# Substitutions in a minibinder against a PqqD family chaperone

The target is the lasso peptide biosynthesis PqqD family chaperone from Litorilinea aerophila.

Target sequence: MHLTDSTDSLSLASWVVATKDQIAAQFGDEVVVLGFQTGSYYGLGGVGVTIWNLLQEPRTVAEIRDRLCAEYDVAPEQCEQDLLSFLRQLAQKDLIQVLAQPPL

Starting binder sequence: SSYLPLFYSPKKNRLYLMRVRPKNVDIEELKRKLKELKDDDEREKLIREFAKKYGLEVVSVEVENPELVEPLEPVTISKGEEEIEFPEFKKKNQ

Structure prediction before any mutation:
């Protein structure tokens, strides 16, 4: 059971950050994240690693989109759709949290 | 190729992974044996012997945020691999 709002409320204005209840190990161009509460591990590669590294500090989804569009050749609308889908998956697996208000 | 996390040692603050290319290796038996051992050095020896037997690669990494890991006992990772995919984007200089 999640204590945060539903992932259906995730938007460009939402603040997101990686949860503190996992460990991650980076090797080469991949990251493996171990979710202790679920007992699962997750592999991230490519752009997913870039996003994961940004999530180590609280950021709005819009900021992450802007950084991706600055680094990659992708239309903002496509980047936004893919980014929101990815973040919803991370939230559903308890790998990130959606903050109820901006961090202090 | 994916790396399969097998065992985290809080004492050594190291996560041990195996690069599993063939699916004809009995990983579940390895995981069961790792749970039965009580000594991290014996677990590492077992992982390396198993990898040598089947021609697999073992890597280990130091965990960056060890204070977030509550268990003081070794943790065997029991769930299967899951990938969370993101579409490939080309970098602007490509």
């Amino acid at each position: 059971m999640h204590l945060t709002d539903s992932t259906d409320s995730l938007s460009l204005a939402s603040w997101v950050v990686a949860t503190k209840d996992q460990i991650a190990a980076q090797f080469g161009d991949e990251v493996v994240v171990l979710g202790f509460q679920t007992g699962s591990y997750y592999g991230l590669g490519g752009v997913g690693v870039t996003i994961w590294n940004l999530l180590q500090e609280p950021r709005t989804v819009a900021e992450i989109r802007d950084r991706l569009c600055a680094e990659y050749d992708v239309a903002p609308e496509q980047c936004e759709q893919d980014l929101l889908s990815f973040l919803r998956q991370l939230a559903q697996k308890d790998l990130i949290q959606v903050l109820a208000q901006p961090p202090l | 190729s994916s790396y399969l996390p097998l065992f985290y040692s809080p004492k050594k603050n190291r996560l041990y992974l195996m690069r599993v290319r063939p699916k004809n290796v009995d990983i579940e038996e390895l995981k069961r044996k790792l749970k039965e051992l009580k000594d991290d050095d014996e677990r590492e020896k077992l992982i390396r012997e198993f990898a040598k037997k089947y021609g697999l690669e073992v890597v280990s990494v130091e965990v960056e945020n060890p204070e977030l890991v509550e268990p003081l006992e070794p943790v065997t990772i029991s769930k299967g691999e899951e990938e969370i995919e993101f579409p490939e984007f080309k970098k602007k200089n490509q």

Every structure and every change in binding described here is a computed prediction, and none has been measured.

## P71W/F86H

Does P71W/F86H make the binder stick better to the target?

No, predicted binding stays roughly where it was. Binder loop residue Phe86 sits among target Val47, Ile51, Asp82, Leu83 and Phe86. Histidine leaves this largely hydrophobic pocket and hydrogen-bonds to the backbone of target Gly45, which may offset the loss. Binder position 71 makes no lasting contact as proline or tryptophan. The starting design remains the parent sequence.

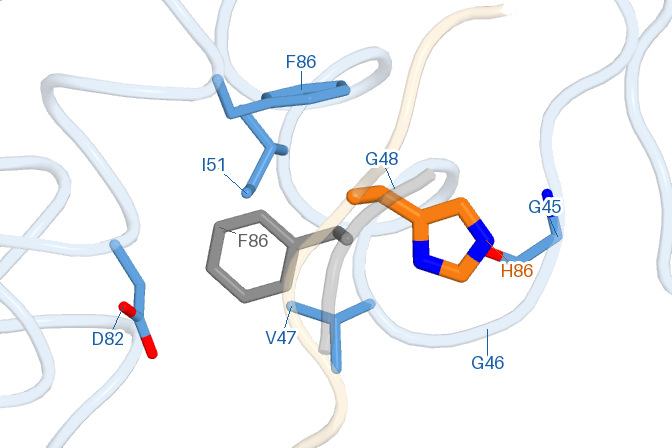
F86H near target Gly45, Val47 and Phe86, with the old side chain gray, the new one orange and target residues blue. The close-ups each come from a single predicted structure, whose polar contacts are dashed; the text goes by what most predictions agree on, which may be fewer bonds.

## P87H

In which direction, if any, does P87H move binding?

No directional change is predicted. Binder Pro87, in a loop, rests against target Asp82. Histidine keeps that contact and adds a hydrogen bond, but exposed hydrogen bonds compete with water and often yield little. The substitution is not kept.

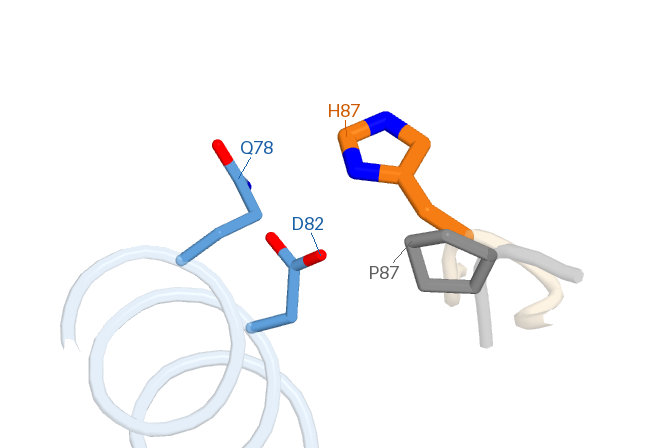
P87H with target Gln78 and Asp82.

## L68Y

Is L68Y helpful, harmful or neutral?

Neutral, by prediction. Leu68, in the binder's third helix, lies against target Lys20, whereas tyrosine only grazes it. That contact seems to matter little, and the parent sequence stands.

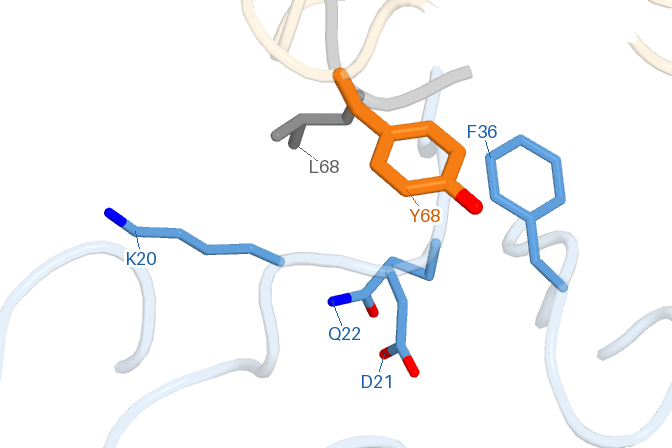
L68Y with target Lys20, Asp21 and Phe36.

## E85R/K90R

Is binding enhanced in the E85R/K90R mutant?

No, it is computed to be essentially unaltered. Binder loop position 85 only brushes target Phe86 and Gln89, whatever its charge. Position 90 hydrogen-bonds to target Asp73 backbone to backbone, which arginine does as readily as lysine. Neither substitution is retained.

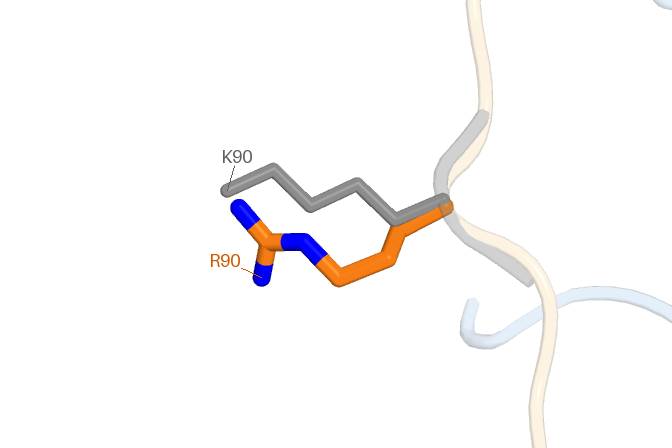
K90R, with no target residue close enough to draw.

## V61N/F89Y

Is V61N/F89Y a gain, a loss or neutral for binding?

A predicted gain. Binder loop residue Phe89 nestles among target Val47, Tyr72, Val74, Cys79 and Asp82. Tyrosine keeps the ring there and adds a hydrogen bond to Asp82. On the binder's third strand, Asn61 trades valine's contact with target Ala25 for contact with Phe27 and a hydrogen bond to the Gln26 backbone. Either substitution could be responsible, and this mutant becomes the parent sequence.

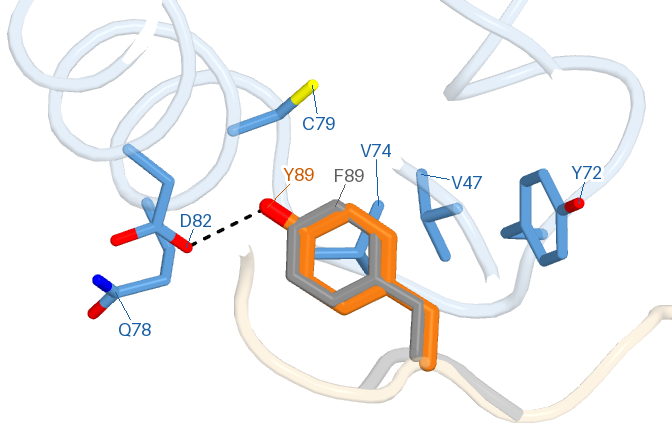
F89Y among target Val47, Tyr72, Val74, Cys79 and Asp82.

## L15S/E67D/T76W

Briefly, what does L15S/E67D/T76W do to binding?

It impairs predicted binding. In the parent sequence, binder strand residue Leu15 covers target Ala25 and Phe27, helical Glu67 meets target Lys20, and strand residue Thr76 has no stable contact. The mutant cannot be placed reliably, so its contacts are unknown. Losing leucine's hydrophobic cover is one plausible cause, and the mutant is dropped.

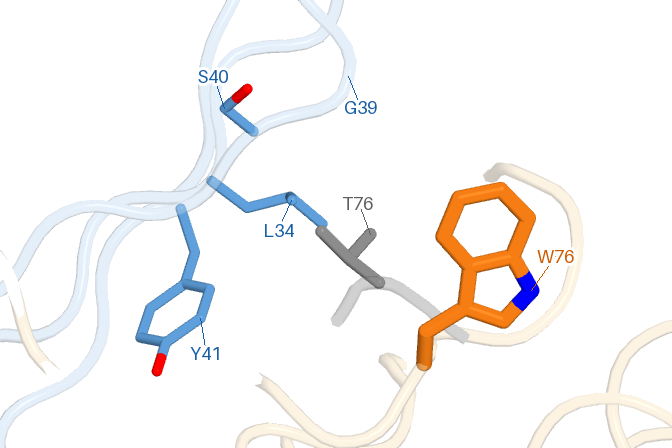
T76W, laid onto the earlier design's pose, with target Leu34, Gly39, Ser40 and Tyr41.

## S60I/P87E

Does S60I/P87E tighten the binder's hold?

No, it is predicted to weaken it, and no trustworthy arrangement emerges. Binder Ser60, on the third strand, hardly reaches target Phe27, while Pro87 lies against target Asp82. Histidine is tolerated at 87, but glutamate could repel that aspartate. Isoleucine may also contribute. Both substitutions are discarded.

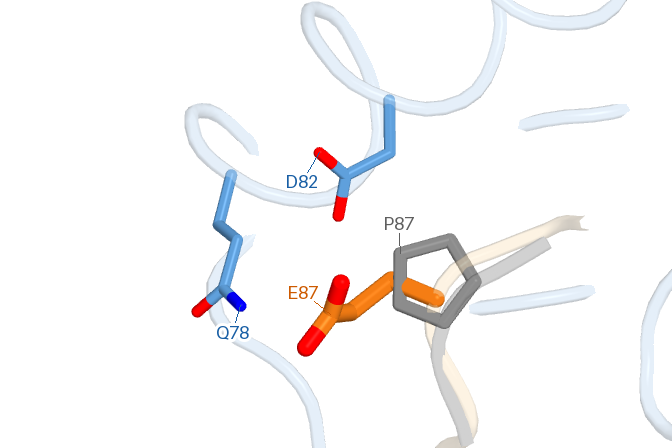
P87E with target Gln78 and Asp82.

## N65H/V69L

Which way, if either, does binding go with N65H/V69L?

Neither way, in the model. Binder loop residue Asn65 skims target Gln22 and Ala24, whereas histidine meets Gln56. In the binder's third helix, Leu69 touches target Ile23 where valine touches Phe36. These look like even trades, and the parent sequence stays.

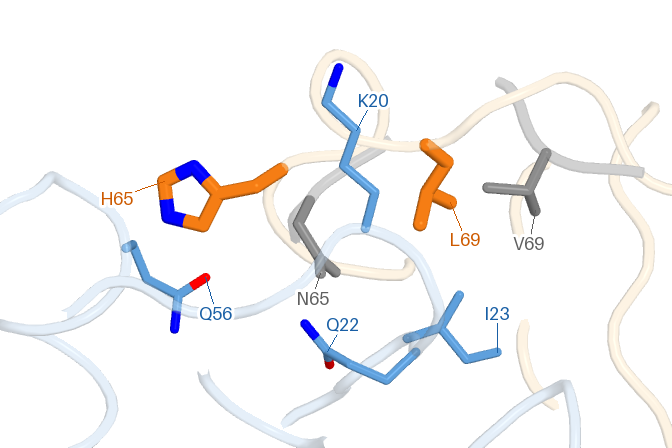
V69L and N65H with target Lys20, Gln22, Ile23 and Gln56, the old binder laid onto the new pose.

## E62V

Does E62V help, hurt or make no difference?

It makes no appreciable predicted difference. Position 62, on the binder's third strand, scarcely meets target Ala25 as either residue, so valine probably has little to bury. Glu62 stays.

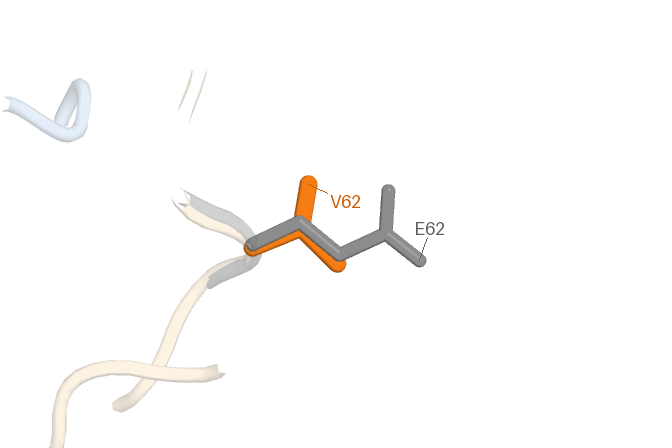
E62V, with no target residue near enough to show.

## L17H/P87G

Does L17H/P87G enhance binding?

No, predicted binding is greatly diminished, and the complex cannot be modelled with confidence. Leu17, on the binder's second strand, covers target Phe27 and Val32, a greasy surface that may suit polar histidine poorly. Glycine at 87 removes the proline ring beside target Asp82 and could loosen the binder's loop. The two effects cannot be separated, and neither substitution is kept.

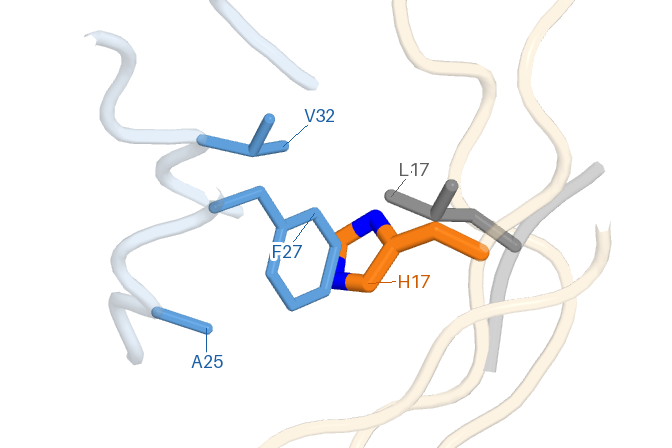
L17H with target Ala25, Phe27 and Val32.

## V59Y/N61Y/E82W

Gain, loss or neutral: which describes V59Y/N61Y/E82W?

A predicted loss. Binder strand residues Val59 and Asn61 both contact target Phe27, and Asn61 bonds to the target's Gln26 backbone. Binder loop residue Glu82 lies loosely by target Tyr41, Tyr42 and Lys93. The bulky rings may crowd these sites, but there is no dependable structure to confirm it. The parent sequence is unchanged.

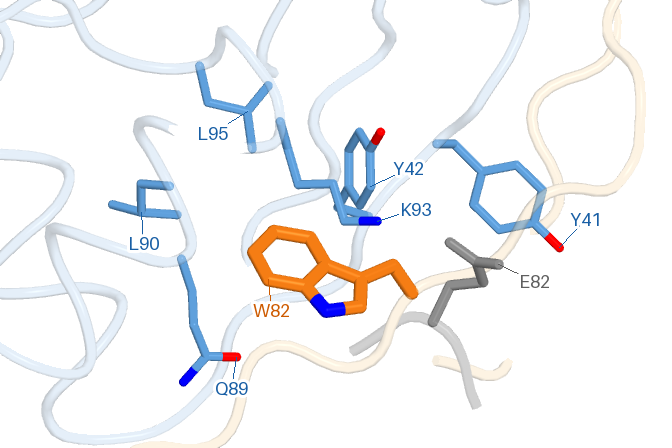
E82W with target Tyr41, Tyr42 and Lys93.

## V63E/E82L

In short, how does V63E/E82L affect binding?

The prediction is that it impairs it. Binder loop residue Val63 leans on target Ile23, and glutamate abandons that hydrophobic contact. Binder Asn61 also loses its bond to target Gln26. Leu82 gains contact with target Tyr42 and a backbone hydrogen bond with Gly43, apparently without compensating. The mutant is set aside.

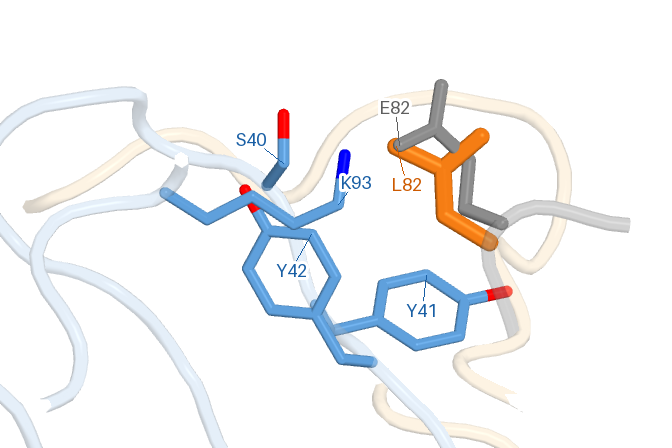
E82L with target Ser40, Tyr41, Tyr42 and Lys93.

## P5I/N61V/E85Y

Does the binder stick better with P5I/N61V/E85Y?

Yes, predicted binding improves greatly. The binder shifts on the target. In its first strand, Ile5 gives up proline's contact with target Tyr41, while nearby Ser2 forms hydrogen bonds to Tyr41 and Leu4 reaches target Phe27. Val61 returns to target Ala25, giving up asparagine's hydrogen bond, and Tyr85 is as peripheral as glutamate.

Removing proline frees a backbone NH and may let the strand resettle, but no substitution can be credited alone. This mutant is the new parent sequence.

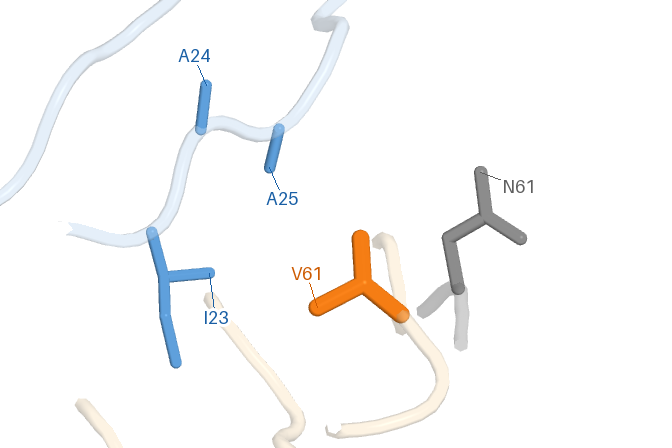
N61V with target Ile23, Ala24 and Ala25, the old binder laid onto the new pose.

## V69I/E83H/F86Y

What is the direction of any change in binding with V69I/E83H/F86Y?

None is predicted. Binder Ile69 keeps valine's contact with target Phe36 and adds Ile23. Loop residue His83 removes a negative charge near target Glu30 and bonds to the Gly43 backbone. Binder Tyr86 fills the same pocket as phenylalanine and bonds to the backbone of target Leu83. The extra contacts do not explain the flat result, and the substitutions are left behind.

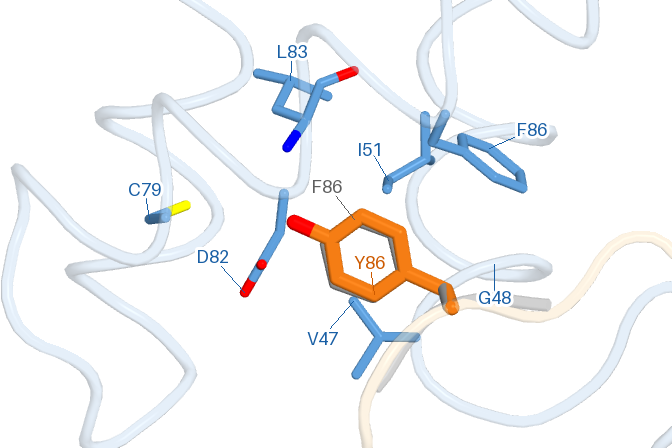
F86Y among target Val47, Ile51, Asp82, Leu83 and Phe86.

## E57D/I84V

How does E57D/I84V rate: helpful, harmful or neutral?

It is modelled as neutral. Both substitutions shorten a binder loop residue without changing its character. Asp57 still touches target Phe27. Val84, like isoleucine, fits among target Tyr42, Leu44, Phe86, Gln89, Leu90 and Lys93 and pairs its backbone with Gly43. The parent sequence is retained.

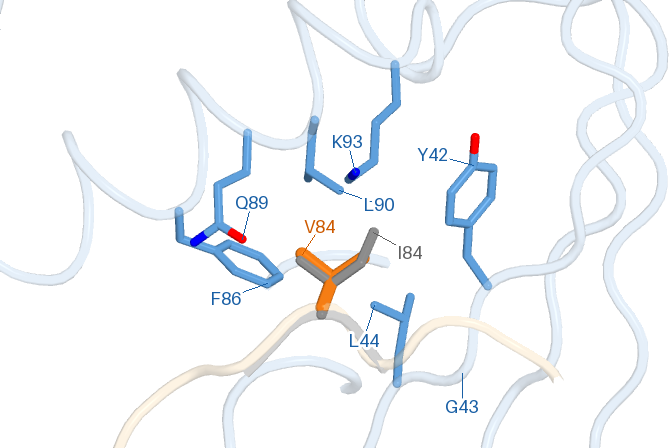
I84V among target Tyr42, Leu44, Phe86, Leu90 and Lys93.

## L4R/E81Q/E83A

Is binding enhanced by L4R/E81Q/E83A?

No, it is predicted to fall sharply. Binder Leu4 spans target Phe27, Leu34 and Tyr41. Arginine holds none of them, and binder Ser2 loses its hydrogen bonds to Tyr41. In the binder's loop, Gln81 keeps glutamate's contact with Tyr41, while Ala83 removes the charge near target Glu30 but nearly loses Gly43. A charge in place of the leucine is the likeliest cause, though it is not isolated. The mutant is rejected.

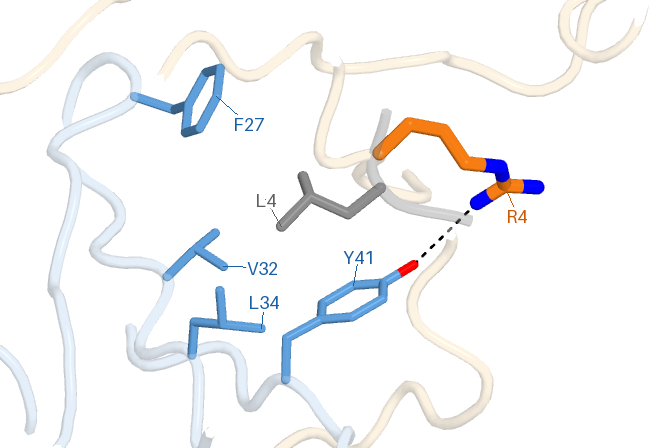
L4R with target Phe27, Val32, Leu34 and Tyr41.

## V59L/E82N

Does V59L/E82N count as a gain, a loss or neutral?

A large predicted loss. Binder Leu59 keeps valine's contact with target Phe27 and adds Ala25. Asn82 still meets target Tyr42 and Gly43 but cannot form the salt bridge that Glu82 makes with target Lys93 in this parent sequence. Binder Ser2 also loses its backbone bond to target Tyr41. The missing charge may matter, or leucine may fit the strand less well. Neither substitution goes forward.

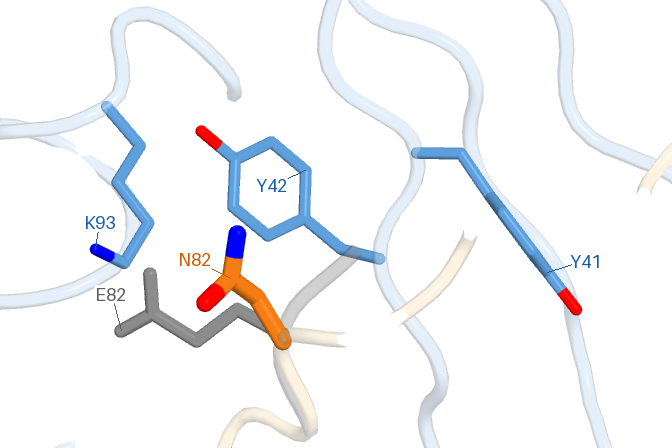
E82N with target Tyr41, Tyr42 and Lys93.

## L6D

Briefly, what is the effect of L6D on binding?

It improves predicted binding. Leu6, on the binder's first strand, contacts target Leu34, which aspartate hardly reaches. Elsewhere, binder Lys79 gains backbone pairing with target Tyr41, and binder Ser78 and Glu81 settle against target Ser40, while the backbone bonds from binder Ser2 to Tyr41 and from binder Glu82 to target Gly43 lapse. The benefit therefore seems indirect, perhaps from a better seating of the binder's fourth strand. L6D joins the parent sequence.

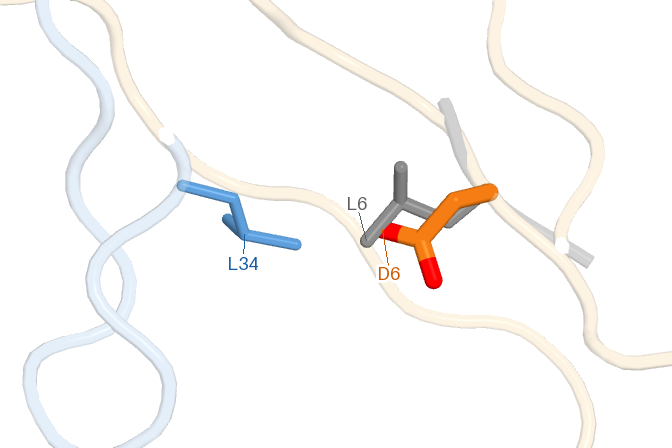
L6D with target Leu34.

## S2G/Y16I/E83R

Does S2G/Y16I/E83R make the binder stick better?

No, it makes predicted binding worse. Binder Arg83 turns a like-charge encounter with target Glu30 into a salt bridge and reaches Leu44, but gives up glutamate's bond to the Gly45 backbone. Binder Gly2 loses serine's hydrogen bond to target Tyr41, and strand position 16 has no persistent contact either way. The binder's Lys79 pairing with Tyr41 and its Ser78 and Glu81 contacts with target Ser40 also go. These losses probably outweigh the salt bridge, and the parent sequence stands.

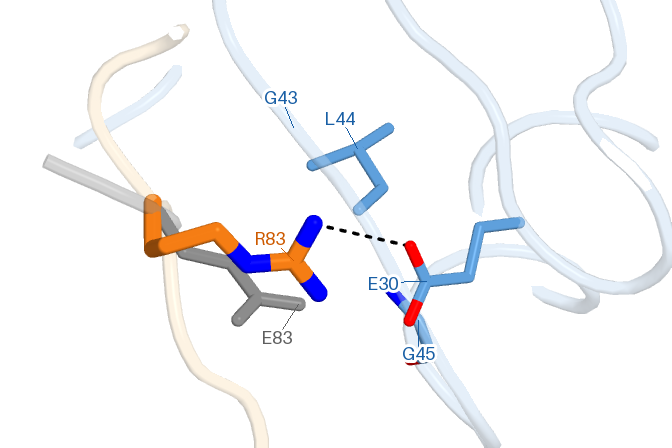
E83R with target Glu30, Gly43, Leu44 and Gly45.

## The best design

The best design carries P5I/L6D/E85Y/F89Y, with position 61 back at valine. It is predicted to bind far better than the starting design, and its interface is modelled with confidence.

Final binder sequence: SSYLIDFYSPKKNRLYLMRVRPKNVDIEELKRKLKELKDDDEREKLIREFAKKYGLEVVSVEVENPELVEPLEPVTISKGEEEIYFPEYKKKNQ

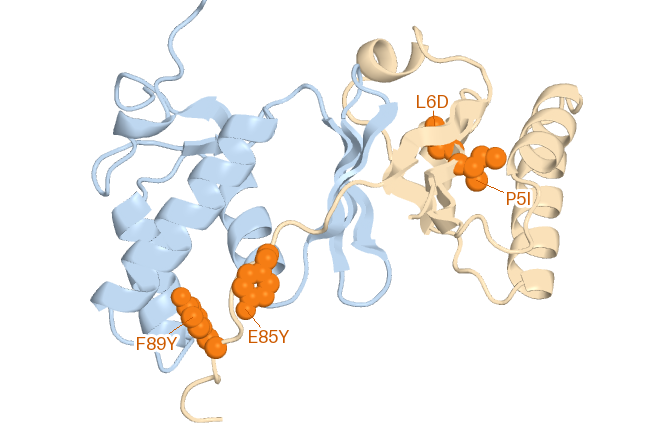
The whole final complex, with the target pale blue, the binder pale orange and side chains that differ from the start as orange spheres.

## What this target wants

The predictions favor hydrophobic cover for the target's strands around Ile23, Ala25, Phe27, Leu34 and Tyr41, supplied by binder Leu4, Leu15, Leu17, Val59 and Val61. They also favor backbone pairing along target Gly39, Tyr41 and Gly43, through binder Lys79, Glu81 and Ile84, with Ser2 bonding to Tyr41. Aspartate is preferred to leucine at binder position 6.

Along the target's helices, the models favor a branched aliphatic residue at binder position 84 and aromatic rings at 86 and 89, with Tyr89 bonding to target Asp82. Histidine is tolerated at 86 in a different placement. Binder Lys90 and Lys92 hold target Asp73 and Glu71 through backbone bonds, and Lys91 forms a salt bridge with Glu71.

The predictions disfavor mutants with polar or charged residues at binder positions 4, 15, 17 or 63, glutamate or glycine at 87, larger residues at 59, or a replacement for Glu82. Each of these comes with other substitutions, so the individual blame is uncertain. An added hydrogen bond or salt bridge does not reliably improve predicted binding, especially when existing packing or backbone pairing is lost along with it.